The target is the molybdopterin synthase sulfur carrier subunit from Actinomycetota.

Target sequence: MSEVRVRLFAAARETAGRAHDTVDPAQAATVEEACAVLRARYGPGFAAVLDASRVWVNGDEPEAGGATPLGPGDELAVLPPVSGGAGPSR

Starting minibinder sequence: DEIIELAKEFFTPEEVEEIRDFIENFLRRRGLSPKSKKGKRIIRRNFRRIIAATTDDEEIAEKLLAQ

Structure prediction before any mutation:
């Protein structure tokens, strides 16, 4: 396995038009570089969502934030703001 | 589990299962069973942190972070 897997949730899923994606770690050695690849792939609507999102790595919040290194087999979750409470969610 | 049920108010059932699987990858990388006491605690804690970090409801966020 040579790729970084990406899970897209909520508005990130909607603006990208898919729930899952991959990024080549040779093109994106850190979380911030992976985000740059994704912004270029999906355009400004997705980019605005991503900029408001939390990005987690391998099941946990990354200590180094955007500078967190990525390698083959790693996994990202893009977690945008979501509305809570009774009724509006999907 | 109370926190996982709360997550369903913010995410679809499919998304809740994907979040769970994502957190379980953390456990697998550490050699921890998701069924162990420590594994269950980490799953609940990371669900709580995700909800607190992503909700627009300030009251819910405050309650979750106070724990």
């Amino acid at each position: 396995m040579s790729e970084v897997r990406v899970r897209l949730f909520a508005a990130a899923r909607e603006t990208a038009g898919r729930a899952h994606d991959t990024v080549d770690p040779a093109q994106a050695a850190t979380v911030e570089e992976a985000c740059a690849v994704l912004r270029a792939r999906y355009g400004p609507g997705f980019a605005a969502v991503l900029d408001a999102s939390r990005v987690w790595v391998n099941g946990d919040e990354p200590e180094a934030g955007g500078a967190t290194p990525l390698g083959p087999g790693d996994e990202l979750a893009v977690l945008p703001p979501v509305s809570g409470g009774a009724g509006p969610s999907r | 589990d109370e926190i996982i049920e709360l997550a369903k108010e913010f995410f679809t059932p499919e998304e809740v299962e994907e979040i769970r699987d994502f957190i379980e990858n953390f456990l697998r990388r550490r050699g921890l069973s998701p069924k162990s006491k420590k594994g269950k605690r980490i799953i609940r804690r990371n669900f709580r942190r995700i909800i607190a970090a992503t909700t627009d409801d300030e009251e819910i966020a405050e309650k979750l972070l106070a724990q």

The structures and the effects on binding described here were all predicted by computer, and none was measured.

### Variant 1: E18H

After E18H, the binder was predicted to bind more loosely. Binder E18, on helix 2, had formed a salt bridge with target R13 and hydrogen bonds with target H20 and, through its backbone, R7. Histidine kept only the contact with target F9, and binder N46 also lost touch with target W56. This arginine-flanked patch probably prefers a negative charge. The starting sequence remained the working design.

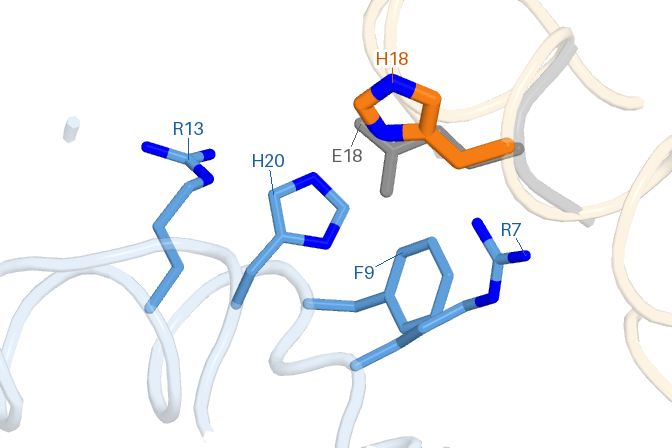
E18H beside target R7, F9, R13 and H20, with the old side chain in gray, the new one in orange and target residues in blue. In every panel, a dashed line is a polar contact in that particular model; a bond that most other predictions lack is treated as absent in the text.

### Variant 2: A53Q

With A53Q, predicted binding was tighter than for the working design. Alanine at this helix 3 position had touched only target R54. Glutamine lay against both R54 and W56 and hydrogen-bonded to target R54, W56 and E61. An amide can both donate and accept hydrogen bonds, which likely suited this mix of basic, aromatic and acidic neighbors. A53Q was carried forward.

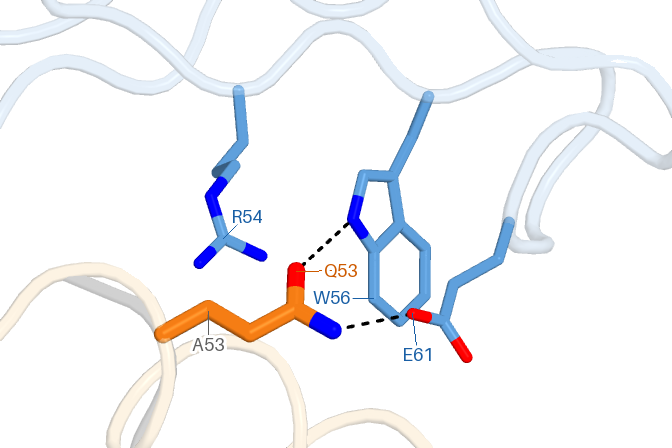
A53Q with target R54, W56 and E61.

### Variant 3: I19V

I19V was predicted to make a worse binder and was dropped. Valine still touched target F9 from helix 2, as isoleucine had, but binder F11 lost its contact with target V82. Taking out one carbon may have loosened the hydrophobic packing that held F11 in place.

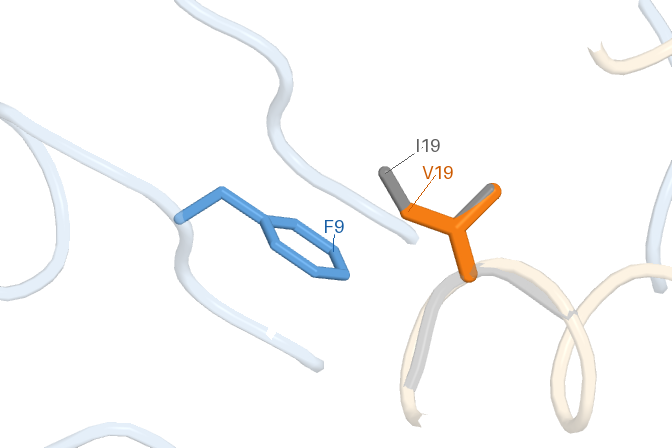
I19V next to target F9.

### Variant 4: F22M

F22M roughly matched the working design in predicted binding and was not kept. From helix 2, the phenylalanine ring had covered target R7, W56 through G59, and E75 through A77. Methionine reached only R7, G59 and A77. Binder N25 also lost its hydrogen bond to target E75, while binder E18 settled against target H20. A flexible nonpolar side chain was apparently enough here, even with a smaller footprint.

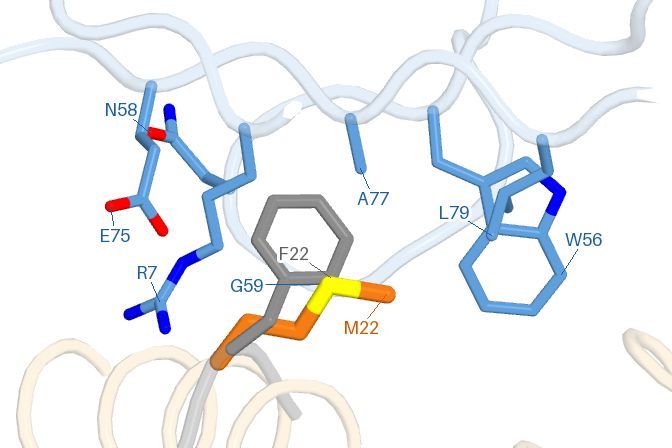
F22M among target R7, W56, N58, G59, E75, A77 and L79.

### Variant 5: T54Y

Next came T54Y, which greatly worsened predicted binding and was discarded. Binder T54, at the end of helix 3, had rested on target L79 and P80 and made a backbone-to-backbone hydrogen bond with V82. Tyrosine kept that bond but left L79, touching target A10, P80 and V82.

Around it, binder F11 lost contact with target V82, binder D56 lost its backbone bond to that same valine, and binder Q53 lost its hydrogen bond to target R54. The large ring probably pushed apart a closely fitted region.

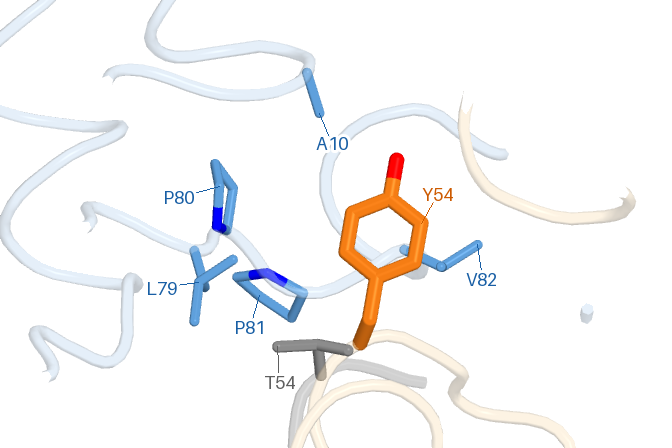
T54Y with target A10, L79, P80, P81 and V82.

### Variant 6: Q53L

Q53L was modelled as an affinity-reducing change, so glutamine stayed. Leucine still lay against target R54 and W56, but its side chain could not hydrogen-bond to them or to E61. Binder E15 also slipped off target R13, while binder F26 picked up target N58. The comparison suggests that glutamine's polar tip contributed something that bulk alone could not.

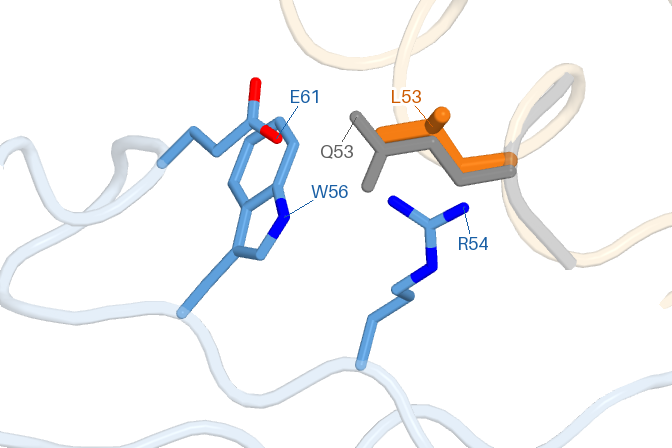
Q53L facing target R54, W56 and E61.

### Variant 7: I50L

After I50L, the binder was expected to hold the target more loosely, and the mutation was dropped. Both isomers contacted target W56 and L79 from helix 3. The differences lay elsewhere: binder T54 lost target P80, binder E15 lost target R13, and binder Q53 gained packing against target E61. The direct contacts do not explain the result, though moving the side chain's branch point may have changed how the helix sat.

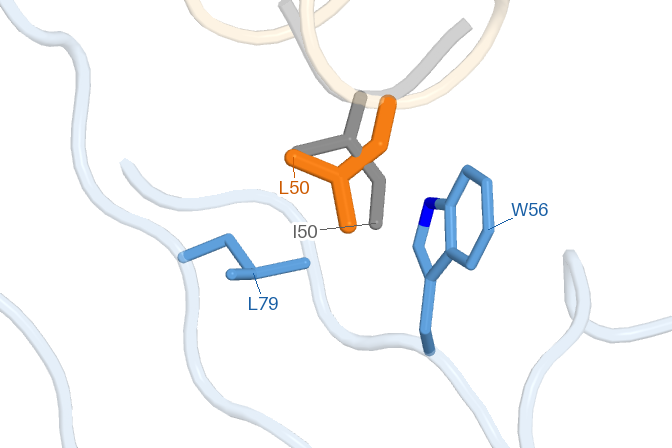
I50L against target W56 and L79.

### Variant 8: F22E

With F22E, predicted binding was far looser than for the working design, which stayed as it was. The binder could no longer be placed reliably on the target, so there were no new contacts to interpret. Phenylalanine had covered a surface including target W56, A77 and the acidic E75. Burying a carboxylate there would probably be costly, both in lost water and in charge repulsion.

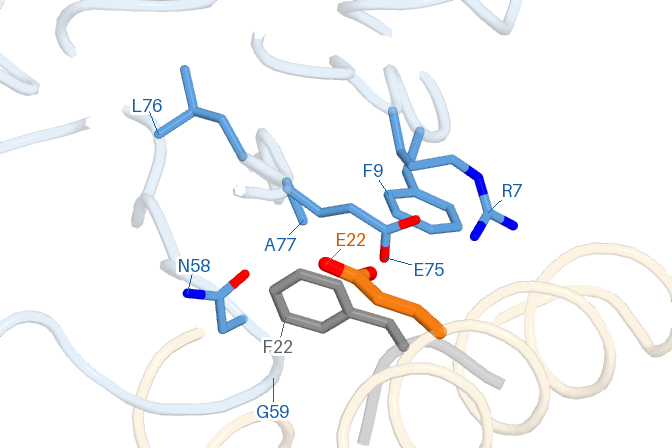
F22E with target R7, F9, N58, G59, E75, L76 and A77.

### Variant 9: F10I, E18K and I50V

Together, F10I, E18K and I50V were predicted to make a far worse binder, and none was kept. The modelled complex was too uncertain to read. In the working design, binder F10 on helix 1 had lain along target V82, S83 and G84, binder E18 had engaged target R7, F9 and H20, and binder I50 had touched target W56 and L79. Shrinking two hydrophobic residues and reversing a charge could each have hurt, but their shares cannot be separated.

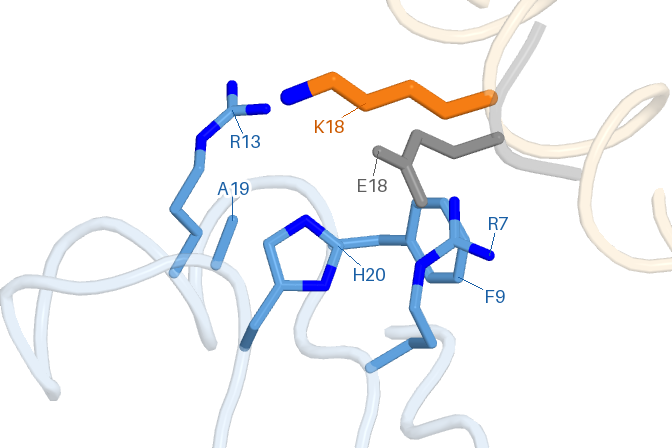
E18K with target R7, F9, R13, A19 and H20.

### Variant 10: I50Y

I50Y fell far short of the working design in predicted binding and was discarded. Tyrosine still touched target W56 and L79, but binder Q53 no longer lay against W56. Binder F10 also lost target S83, and binder E18 lost its hydrogen bond to target H20. Taken with I50L, this suggests that the site was sensitive to shape, and that touching the same partners did not guarantee the same fit.

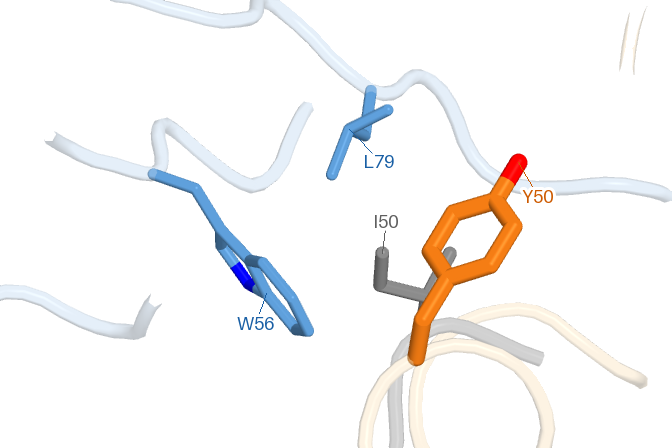
I50Y beside target W56 and L79.

### Variant 11: Q53I

Then came Q53I, which weakened predicted binding and was not kept. Like leucine, isoleucine preserved the packing against target R54 and W56 while giving up the hydrogen bonds to R54, W56 and E61. Differently shaped hydrophobic residues had now fared alike, which strengthened the case that glutamine's hydrogen bonds mattered.

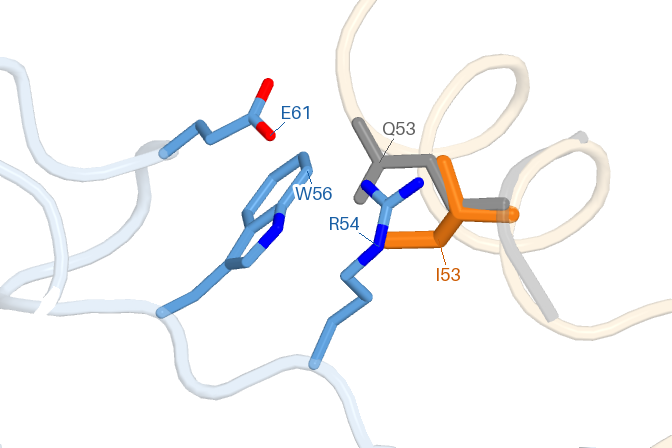
Q53I with target R54, W56 and E61.

### Variant 12: N46M

N46M was computed to be a strongly affinity-reducing change and was dropped. Binder N46, on helix 3, had touched target W56 and hydrogen-bonded to the backbone of target G59. Methionine kept the W56 contact but lost the bond, while binder F26 gained a contact with target N58. A bulky nonpolar side chain may have covered the G59 backbone without offering it a polar partner.

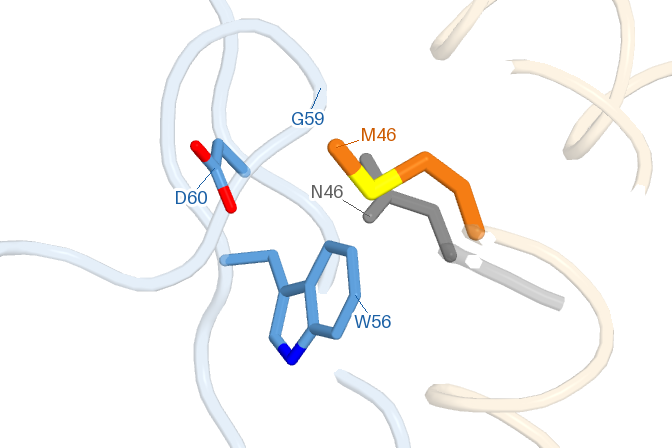
N46M near target W56, G59 and D60.

### Variant 13: D56T

After D56T, the binder was predicted to bind more tightly. In the loop after helix 3, aspartate had touched and hydrogen-bonded to target S83 while pairing its backbone with that of target V82. Threonine gave up S83, kept the backbone pairing and added a hydrogen bond to the V82 backbone. Its short hydroxyl side chain plausibly fastened the loop more firmly to this stretch of the target. D56T joined A53Q in the working design.

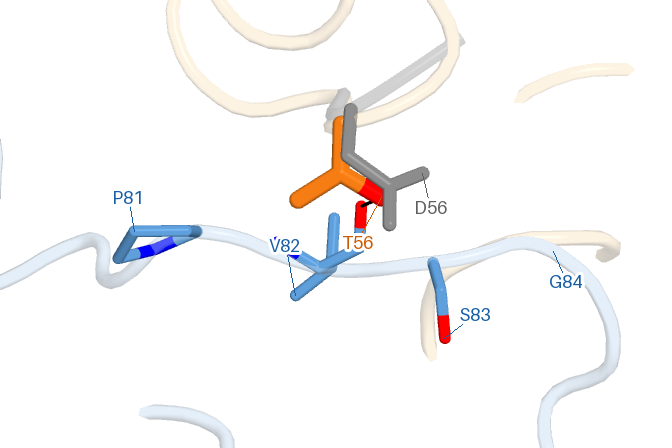
D56T alongside target P81, V82, S83 and G84.

### Variant 14: N46A

With N46A, predicted binding was looser than for the working design, so asparagine stayed. As with methionine, the contact with target W56 survived, the hydrogen bond to the target G59 backbone disappeared, and binder F26 gained target N58. The missing bond was the likely common cause. Alanine's milder penalty may reflect its smaller size, although the two mutations were made in different backgrounds.

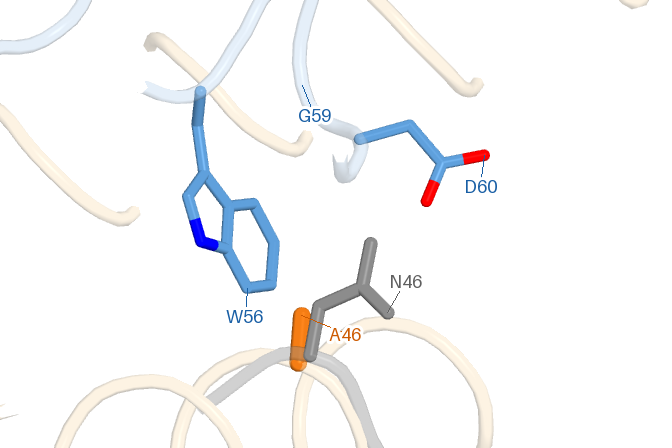
N46A with target W56, G59 and D60.

### Variant 15: E14D, F22M and N46Q

The combination of E14D, F22M and N46Q was predicted to make a better binder, and all three entered the working design. On helix 2, binder D14 kept the salt bridge that glutamate had made with target R13, and binder M22 retained only target R7 and A77 from the ring's broad footprint. Binder Q46 preserved the contact with target W56 and the bond to the G59 backbone, and added a hydrogen bond to target D60.

Elsewhere, target R90 gained a contact with binder T12 and a salt bridge with binder E15. Binder F26 reached target N58, and binder N25 lost its bond to target E75. The longer amide at position 46 is an appealing explanation, especially as F22M alone had been about neutral, but neither N46Q nor E14D was tested separately.

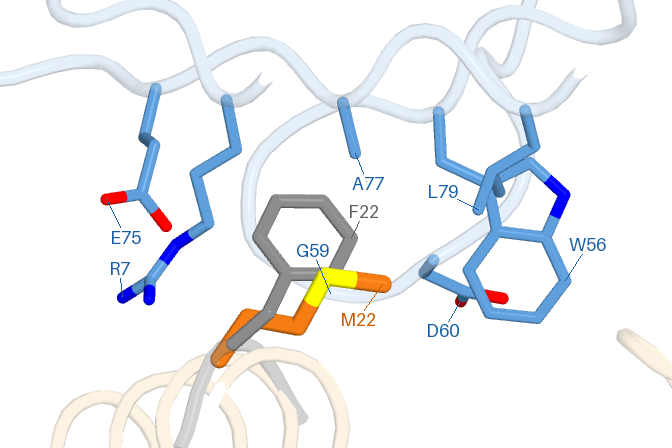
F22M with target R7, W56, G59, D60, E75, A77 and L79.

### Variant 16: E18D

E18D was about level with the working design in predicted binding, and glutamate was retained. Aspartate kept the salt bridge to target R7 that E18 made in this background, along with the contacts to target F9 and H20 and the hydrogen bond to H20. It lost the backbone hydrogen bond to R7 but gained a salt bridge with target R13, while binder T12 lost target R90. Charge appeared to matter more than length here.

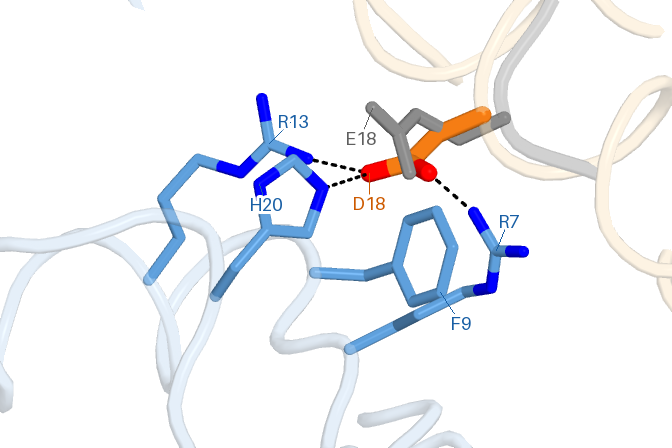
E18D among target R7, F9, R13 and H20.

### Variant 17: K37A

Next was K37A, which left predicted binding about the same and was not adopted. Neither lysine nor alanine at this helix 3 position made a lasting contact with the target, so there was presumably little at the interface to gain or lose.

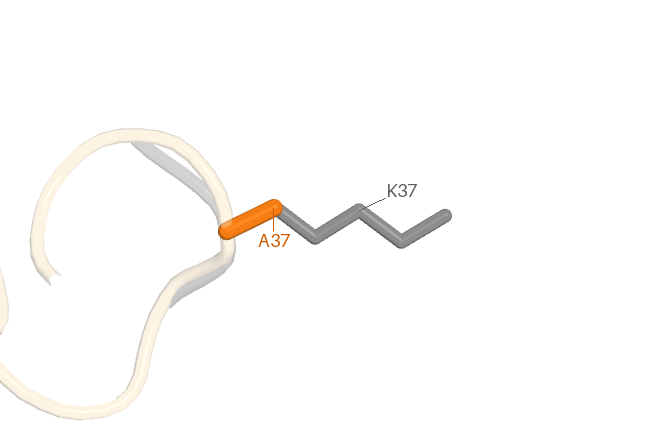
K37A, with no target residue near enough to be drawn.

### Variant 18: F11Y, D14N and E18R

The set F11Y, D14N and E18R was modelled as affinity-reducing and was dropped. In the loop before helix 2, binder Y11 touched target V82 as phenylalanine had. Binder N14 lost the salt bridge to target R13. Binder R18 gave up the bonds to target R7 and H20, lay against target F9, A19 and H20, and hydrogen-bonded to the backbone of target L8 and A19, with its positive charge close to R13.

Binder E15 switched its salt bridge from target R90 to R13. Binder T12 and D21 lost packing against target R90 and R7, respectively, while binder M22 gained target G59. Losing acids beside the target's arginines probably hurt, though no single mutation can be blamed.

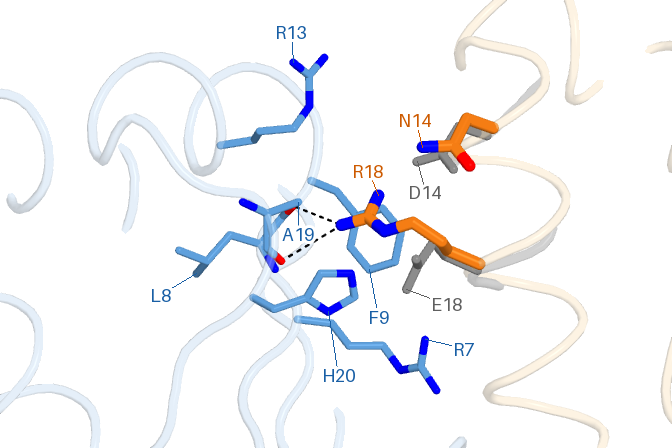
E18R and D14N with target R7, L8, F9, R13, A19 and H20.

### Variant 19: K8L, D14K and E18R

After K8L, D14K and E18R, the binder was predicted to bind more loosely, and the working design was unchanged. Binder K8, on helix 1, had only grazed target G87, and leucine made no stable contact. Binder K14 lost the salt bridge to target R13, and binder R18 lay against target F9 and H20 without glutamate's polar bonds. Binder T12, E15, D21 and M22 changed contacts as in the previous variant. Both variants removed the acids at positions 14 and 18, which points to charge as a shared cause without isolating either site.

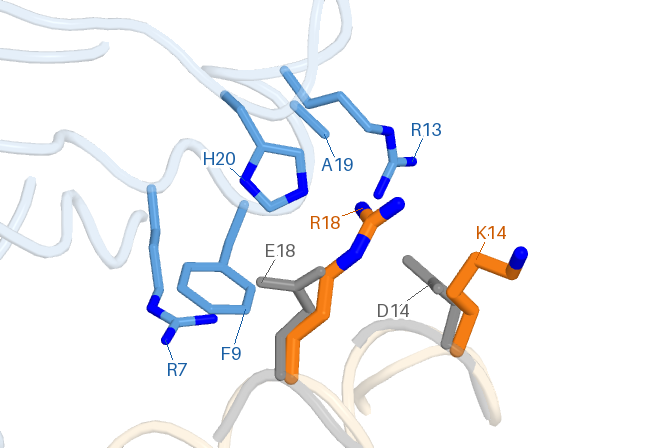
E18R and D14K with target R7, F9, R13, A19 and H20.

### The final design and what the predictions favor

The best design was variant 15, carrying E14D, F22M, N46Q, A53Q and D56T. It was predicted to bind far better than the starting sequence, and its interface was modelled with confidence.

Final sequence: DEIIELAKEFFTPDEVEEIRDMIENFLRRRGLSPKSKKGKRIIRRQFRRIIAQTTTDEEIAEKLLAQ

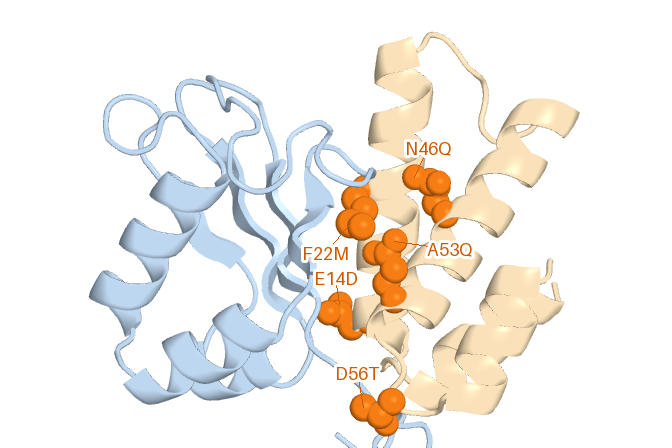
The whole final complex, with the target in pale blue, the binder in pale orange and the side chains that differ from the start as orange spheres.

In the middle of the interface, the predictions favor closely fitted nonpolar side chains. That means isoleucine at binder position 50 against target W56 and L79, isoleucine at 19 against target F9, and phenylalanine or methionine at 22 against target R7 and A77. Beside that core they favor amides: glutamine at binder position 53 for target R54, W56 and E61, and asparagine or glutamine at 46 for the target G59 backbone.

Along the target loop around V82, they favor threonines at binder positions 54 and 56, both making backbone hydrogen bonds. Binder F10 and F11 also cover this loop, though neither was changed alone. Facing target R7, R13 and H20, they favor an acidic helix 2, with glutamate or aspartate at position 18 and probably also at 14.

The predictions argue most strongly against tyrosine at binder position 50 or 54, glutamate at 22 and methionine at 46. They also disfavor removing the amide at 46 or 53, making even conservative swaps such as I19V and I50L, and replacing the acids at 14 and 18 with neutral or positive residues, although the charge reversals and the changes at 14 were only tested in combinations.